Side-chain swaps in a minibinder for a phage ABA sandwich protein

The target is a phage ABA sandwich domain-containing protein.

Target sequence: MSNIEKAKEMWKQGPIEINAVDKKGELLKQYDSVVAHDGCEWRVGCVVYSAIDDNFVAHFEDSWISFDSLNEVEKLNDVIARELLGWEKVETHWGKDGKAFHDMPIEKFDAINYAAIILDKLHEDGRDVSVKNEDGDWQVNIDDNDYIVEETFGIAVCVAAINAVRGN

Starting binder: MKLLARVKFIASNGEEFIAYRYDDNGSIIVPYPLNISEEDKKKFDKILDEVAEGKYSEKTTIR

Computed backbone of the complex, before any changes:
Amino acid sequence: MSNIEKAKEMWKQGPIEINAVDKKGELLKQYDSVVAHDGCEWRVGCVVYSAIDDNFVAHFEDSWISFDSLNEVEKLNDVIARELLGWEKVETHWGKDGKAFHDMPIEKFDAINYAAIILDKLHEDGRDVSVKNEDGDWQVNIDDNDYIVEETFGIAVCVAAINAVRGN
Amino acid sequence: MKLLARVKFIASNGEEFIAYRYDDNGSIIVPYPLNISEEDKKKFDKILDEVAEGKYSEKTTIR
């Protein structure tokens, strides 16, 4: 039986440390956005308490990575910032060429909520980007890659960008 | 472990949250909304209870 009341209590604790580390050995928190490869493509998901597993998982729309395997995931914000945007961590801020961005403390950048910056960077890099909404799904295509289809715009953009930068 | 329902809640501030129910006893995985109004949190808590009870069976959007 699902314990919905326990799950609500766990969910309401917010971004607590979950006693697990990511692929780089860094501590994970509930609600960290994460990246993993599912064998076919890179996917974007979220660390969250699962009533199904009665433990924390990395949840991806139609699948999840169990607590014991969380060291397979990477932090989405770091992947996007470093690999797409060319940013680096400068003390407490994101930055570039050793200079911190005044308006971008590390905790402020949440890639799912910054799709416009991601799309602008793809355009600046000369990539062909197509975005449309059809039947309630966001469809994002970059260059000759396959369409990414997601219900959430920010996730669609992030998944498409990661698959473009890293390949499948 | 088949996905049976995906329920999107649109809070009054426009933020979207999704509750999922799977076929193994109606279990749910959701990111809980922490920075929305208490009124919207109460709505979302009710939605979670309804999803757990099996009320929704397809993609659903609630505002």

All structures here are models, and the effects on binding are estimates drawn from them, untested by experiment.

The first step changes binder Ser27 to Gly, Ile29 to Met and Leu34 to Asp. Ser27 rests on target Ile52, Ile29 on target Val48, Ser50, Ile52 and His59, and Leu34 on target Lys12, Gly14 and Tyr31. The combination is predicted to weaken binding and is dropped. Gly27 and Met29 only graze the target, and Asp34 keeps no stable contact, but no single swap can be blamed yet.

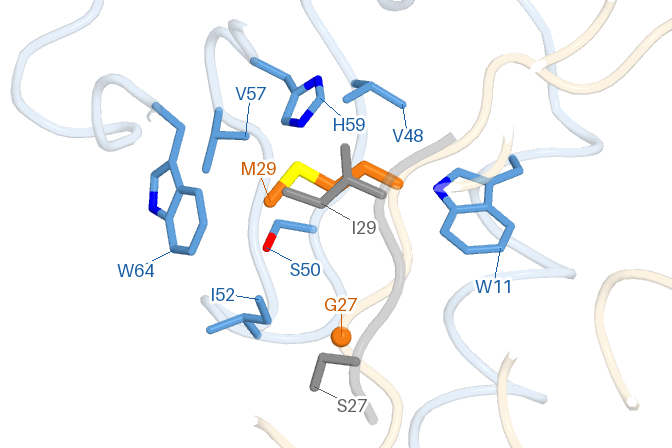
Ile29 to Met and Ser27 to Gly near target Trp11, Val48, Ile52 and His59, with old side chains gray, new ones orange and target residues blue. Only one of the repeated predictions is pictured each time, with dashes for its possible hydrogen bonds; a bond that most other predictions lack is treated as absent in the text.

Next comes Lys59 to Arg, replacing a binder lysine that forms salt bridges with target Asp137 and Glu151. Predicted binding is about the same, so lysine stays. Arginine pairs only with Asp137, and preserving the positive charge may be enough.

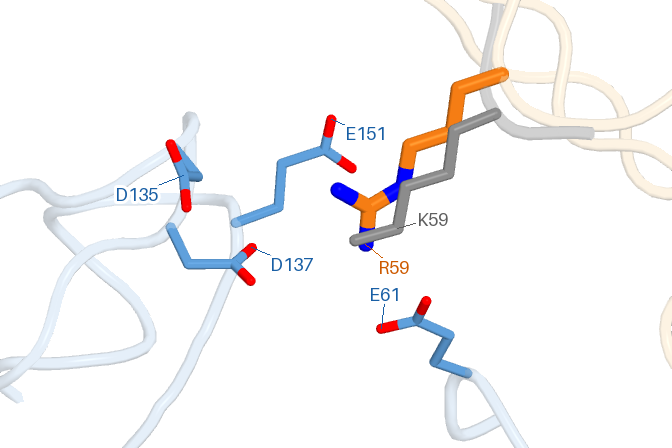
Lys59 to Arg near target Asp137 and Glu151.

Leu34 to Asp is now tried alone, removing the binder leucine that lies against target Lys12, Gly14 and Tyr31. This is predicted to weaken binding and is rejected. The variant has no reliable modeled position on the target. A short, charged side chain is probably a poor substitute for leucine's nonpolar surface.

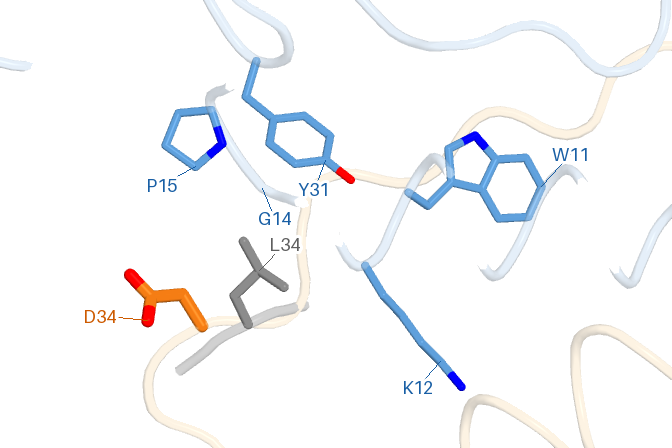
Leu34 to Asp, laid onto the earlier pose, near target Lys12, Gly14 and Tyr31.

Binder Tyr22 contacts target Ile52 and Trp64 and hydrogen bonds to target His59 and the Glu61 backbone. Swapping Tyr22 to Trp leaves predicted binding essentially unchanged, and tyrosine is retained. Tryptophan loses the hydrogen bonds but touches target Ile52, Asp62 and Trp64, so its larger ring may compensate.

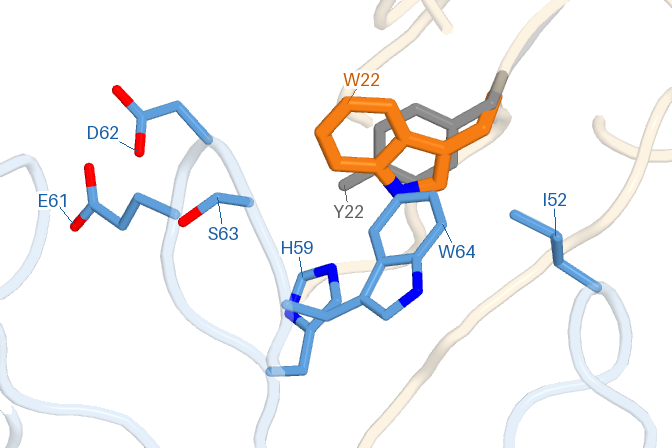
Tyr22 to Trp near target Ile52, His59, Asp62 and Trp64.

The following step combines Ile29 to Met, Pro31 to Arg and Glu53 to Gln. Binder Ile29 sits on target Val48, Ser50, Ile52 and His59, Pro31 touches target Tyr31, and Glu53 has no lasting contact. Together the swaps are predicted to strengthen binding, and all enter the best design so far. Met29 reaches target Val57 and Trp64 while leaving Ile52. Arg31 lies against target Tyr31 and Cys46 and hydrogen bonds to the Tyr31 backbone, while Gln53 stays clear. Longer side chains may fit this surface more fully, though their separate contributions are unknown.

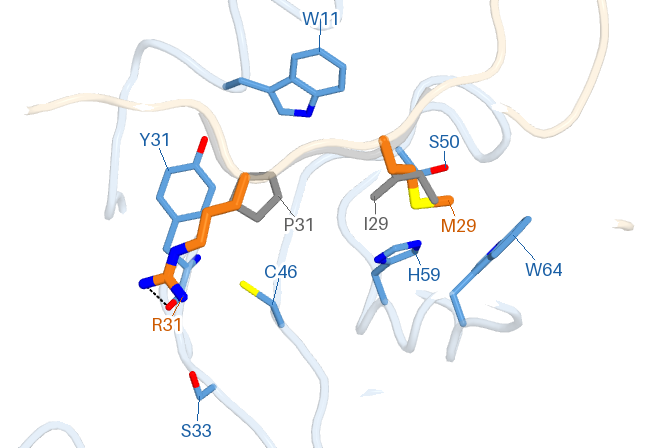
Ile29 to Met and Pro31 to Arg near target Tyr31, Cys46, His59 and Trp64.

In this design binder Lys59 pairs with target Glu151. Lys59 to Glu is predicted to weaken binding, so it is discarded. The salt bridge gives way to neighboring negative charges, and repulsion would explain why glutamate fares worse than arginine did.

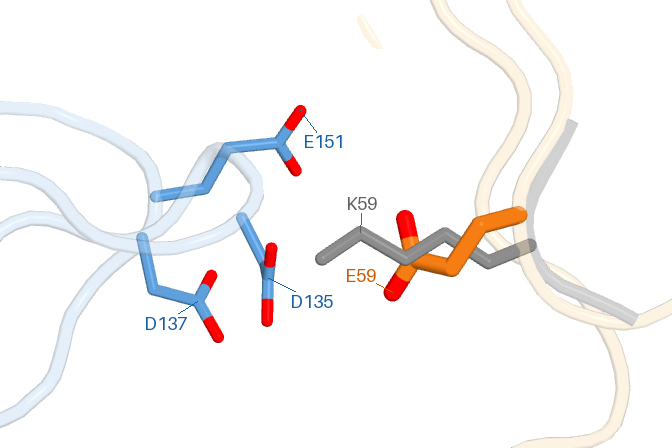
Lys59 to Glu near target Asp135, Asp137 and Glu151.

Glu15 to Asp shortens a binder strand residue that makes no stable contact with the target. The models predict weaker binding, and glutamate stays. Aspartate makes no stable contact either, so the contacts do not explain the result.

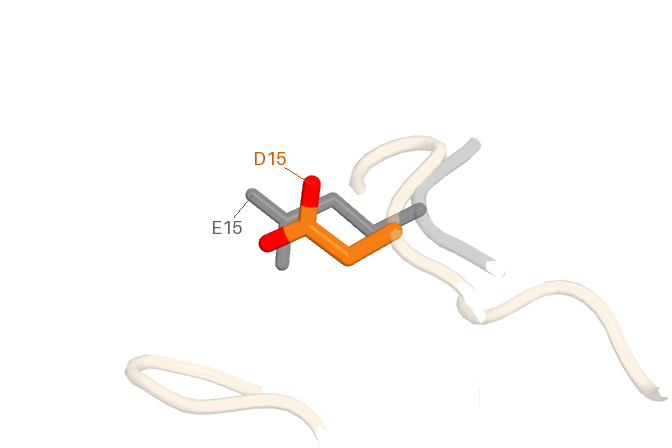
Glu15 to Asp, with the old binder laid onto the new pose and no target residue near enough to draw.

Ser27 to Tyr, Arg31 to Lys and Leu34 to Gln arrive together. Binder Ser27 touches target Ile52, Arg31 engages target Tyr31 and Cys46, and Leu34 covers target Lys12, Gly14 and Tyr31. The set is predicted to weaken binding and is not kept. Tyr27 merely brushes the target, Lys31 keeps the Tyr31 contact without the hydrogen bond, and Gln34 touches only target Gly14. Any of these losses could contribute.

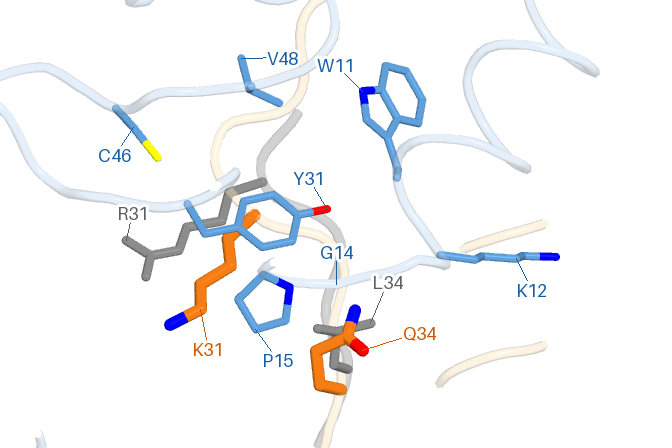
Leu34 to Gln and Arg31 to Lys near target Lys12, Gly14, Tyr31 and Cys46.

Met29 to Pro alters the binder strand residue that spans target Val48, Ser50, Val57, His59 and Trp64. It is predicted to weaken binding greatly and is rejected. Proline touches only target Trp11. It lacks methionine's reach, and its constrained backbone may also distort the strand.

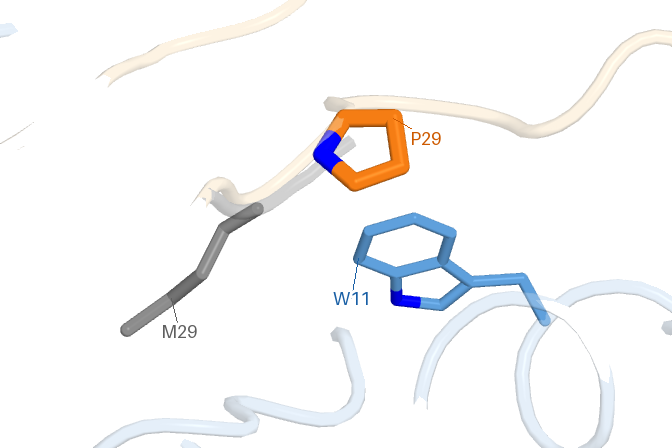
Met29 to Pro near target Trp11, with the old binder laid onto the new pose.

On the binder's helix, Asp45 forms a salt bridge with target Lys12 and a hydrogen bond, involving backbone, with target Lys8. With Asp45 to Asn, predicted binding weakens sharply, so aspartate remains. Asparagine only grazes Lys8. Because the side chains are similar in size, the lost negative charge is the likely cause.

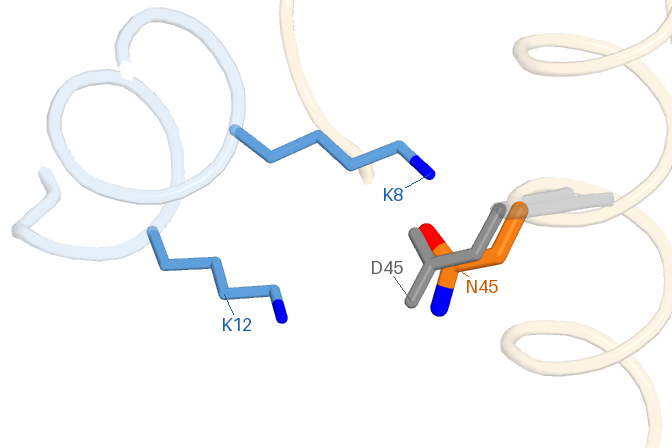
Asp45 to Asn near target Lys8 and Lys12.

Another step changes binder Lys8 to Phe, Tyr22 to Glu and Ala52 to Met. Binder Lys8 has no regular contact, Tyr22 engages target Ile52, His59, Glu61 and Trp64, and Ala52 touches target Ile4. Much weaker binding is predicted, and the swaps are dropped. The modeled placement is uncertain. Trading an aromatic ring for an acid near target Glu61 could be costly, but the other swaps may matter too.

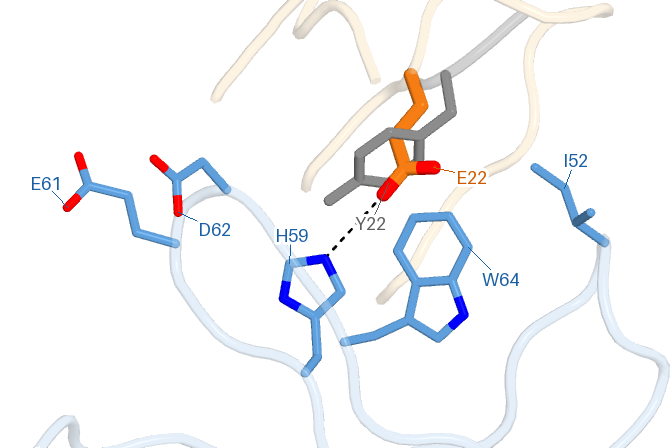
Tyr22 to Glu near target Ile52, His59, Glu61 and Trp64.

Binder Tyr20 lies against target His59 and Glu61. Changing Tyr20 to Glu is predicted to weaken binding severely, and tyrosine stays. No dependable pose emerges, so the explanation is tentative: the swap removes a broad ring and would put a negative charge beside target Glu61.

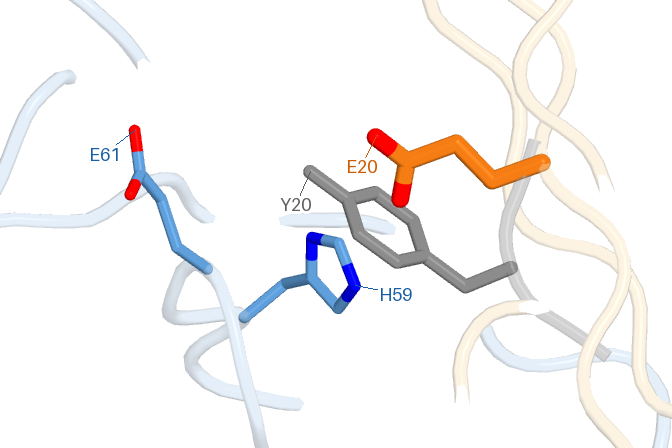
Tyr20 to Glu near target His59 and Glu61.

Leu48 to His replaces a binder helix residue nestled against target Lys8 and Trp11. This swap is predicted to weaken binding substantially and is set aside. Histidine retains only Trp11, and binder Ile28 shifts from target Ile4 and Trp11 to Ser50, Ile52 and His59. A polar ring seems to fit poorly here, disturbing the nearby packing.

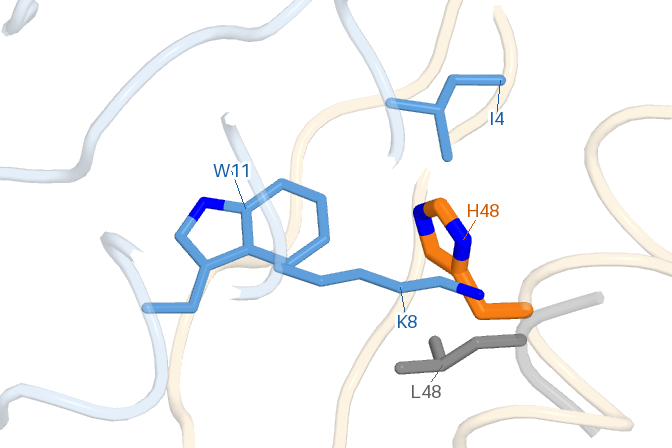
Leu48 to His near target Ile4, Lys8 and Trp11.

The next swaps are Ile28 to Met, Asp45 to Tyr and Asp49 to Tyr. Binder Ile28 contacts target Ile4 and Trp11, while Asp45 and Asp49 pair with target Lys12 and Lys8, respectively. Predicted binding falls steeply, and none is adopted. The variant cannot be placed with confidence. Losing both acids is a plausible cause, consistent with Asp45 to Asn, although no swap here is isolated.

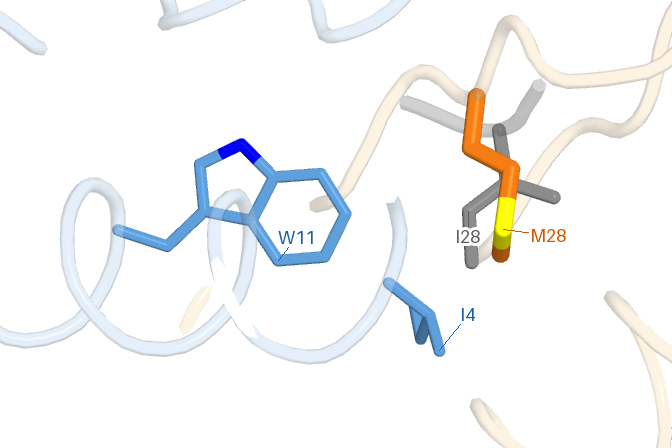
Ile28 to Met, laid onto the earlier pose, near target Ile4 and Trp11.

Ser27 to Gly returns on its own, at the binder loop position touching target Ile52. It is predicted to strengthen binding and joins the best design so far. Glycine scarcely touches Ile52, so added contact is not the explanation. It may let the loop turn more comfortably, a benefit that could have been masked when it accompanied Asp34.

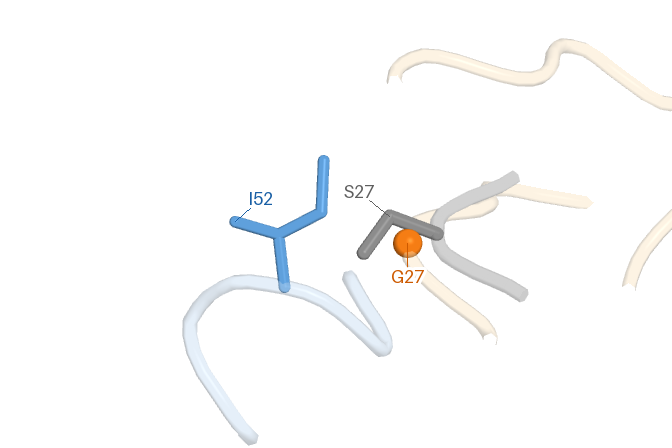
Ser27 to Gly near target Ile52.

Binder Leu48 now contacts target Ile4, Lys8 and Trp11. Leu48 to Ile is also predicted to strengthen binding and is carried forward. Isoleucine keeps Lys8 and Trp11 but gives up Ile4, so the contacts alone do not account for the gain. Unlike histidine it remains nonpolar, and its branching may fit better.

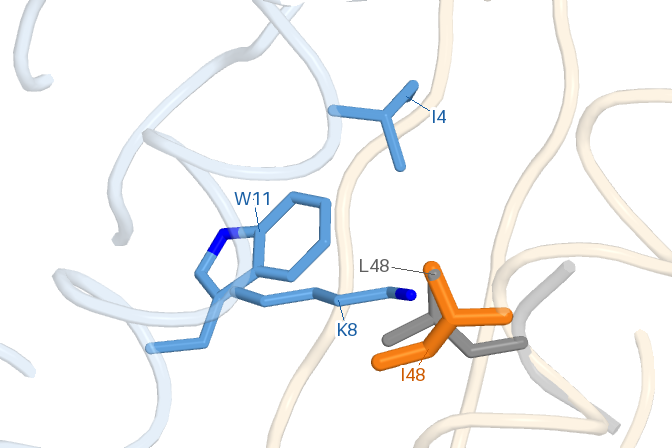
Leu48 to Ile near target Ile4, Lys8 and Trp11.

Gly26 to Leu adds a side chain where the binder loop skims target Ile4 and Ala51. The prediction is weaker binding, so glycine stays. Leucine reaches target Asn3, but binder Ala52 loses contact with target Ile4. The extra bulk may nudge the loop and helix out of place.

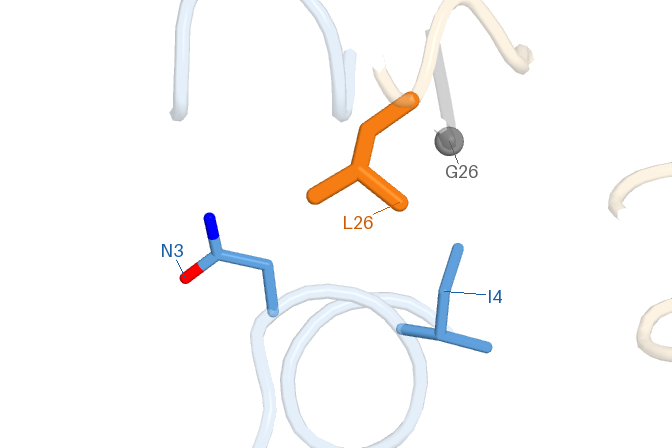
Gly26 to Leu near target Asn3 and Ile4.

Met29 to Asp revisits the binder residue covering target Val48, Ser50, Val57, His59 and Trp64. It is predicted to weaken binding greatly and is rejected. Aspartate keeps Val48 and His59, even hydrogen bonding to the histidine, but loses the rest, and binder Tyr20 and Tyr22 lose contacts with target Glu61. A new hydrogen bond apparently cannot repay the lost packing and the cost of a charge on this largely nonpolar patch.

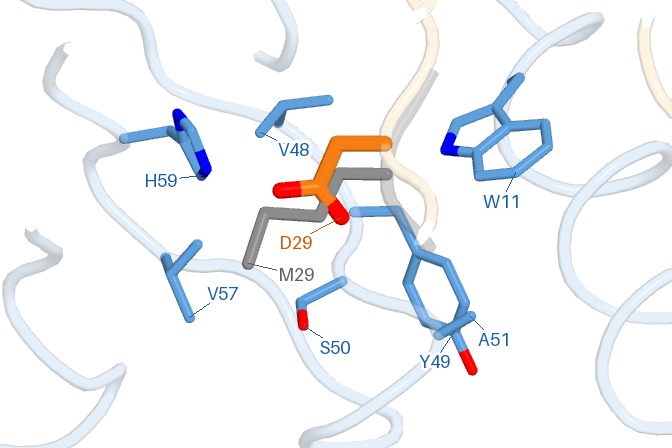
Met29 to Asp near target Val48, Val57 and His59.

The best design overall carries Ser27 to Gly, Ile29 to Met, Pro31 to Arg, Leu48 to Ile and Glu53 to Gln. It is predicted to bind far more strongly than the starting binder, with a confidently modeled interface.

Final binder: MKLLARVKFIASNGEEFIAYRYDDNGGIMVRYPLNISEEDKKKFDKIIDEVAQGKYSEKTTIR

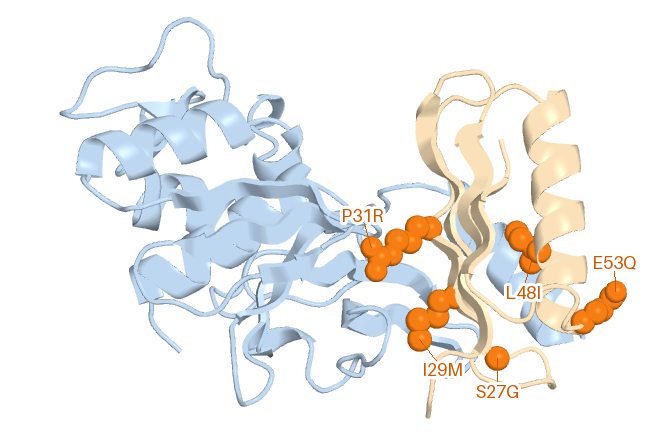
The final complex, with the target pale blue, the binder pale orange and side chains that differ from the start as orange spheres.

For this target, the predictions favor nonpolar packing supported by complementary charges. Binder position 29 suits a long nonpolar side chain over target Val48, Val57 and Trp64, and position 48 suits isoleucine against target Trp11, which binder Ile28, Val30 and Tyr32 also contact. Aromatic rings at binder positions 20 and 22 cover the region around target His59 and Glu61, and leucine is preferred at 34. Arg31 belongs to a favorable combination but was never tested alone.

The models also favor an acid at binder position 45 facing target Lys12, a positive charge at 59 near the target's acidic residues, and glycine at 26 and 27. They disfavor acids at 20, 29, 34 and 59, proline at 29, histidine at 48, bulk at 26, and removing the charge at 45.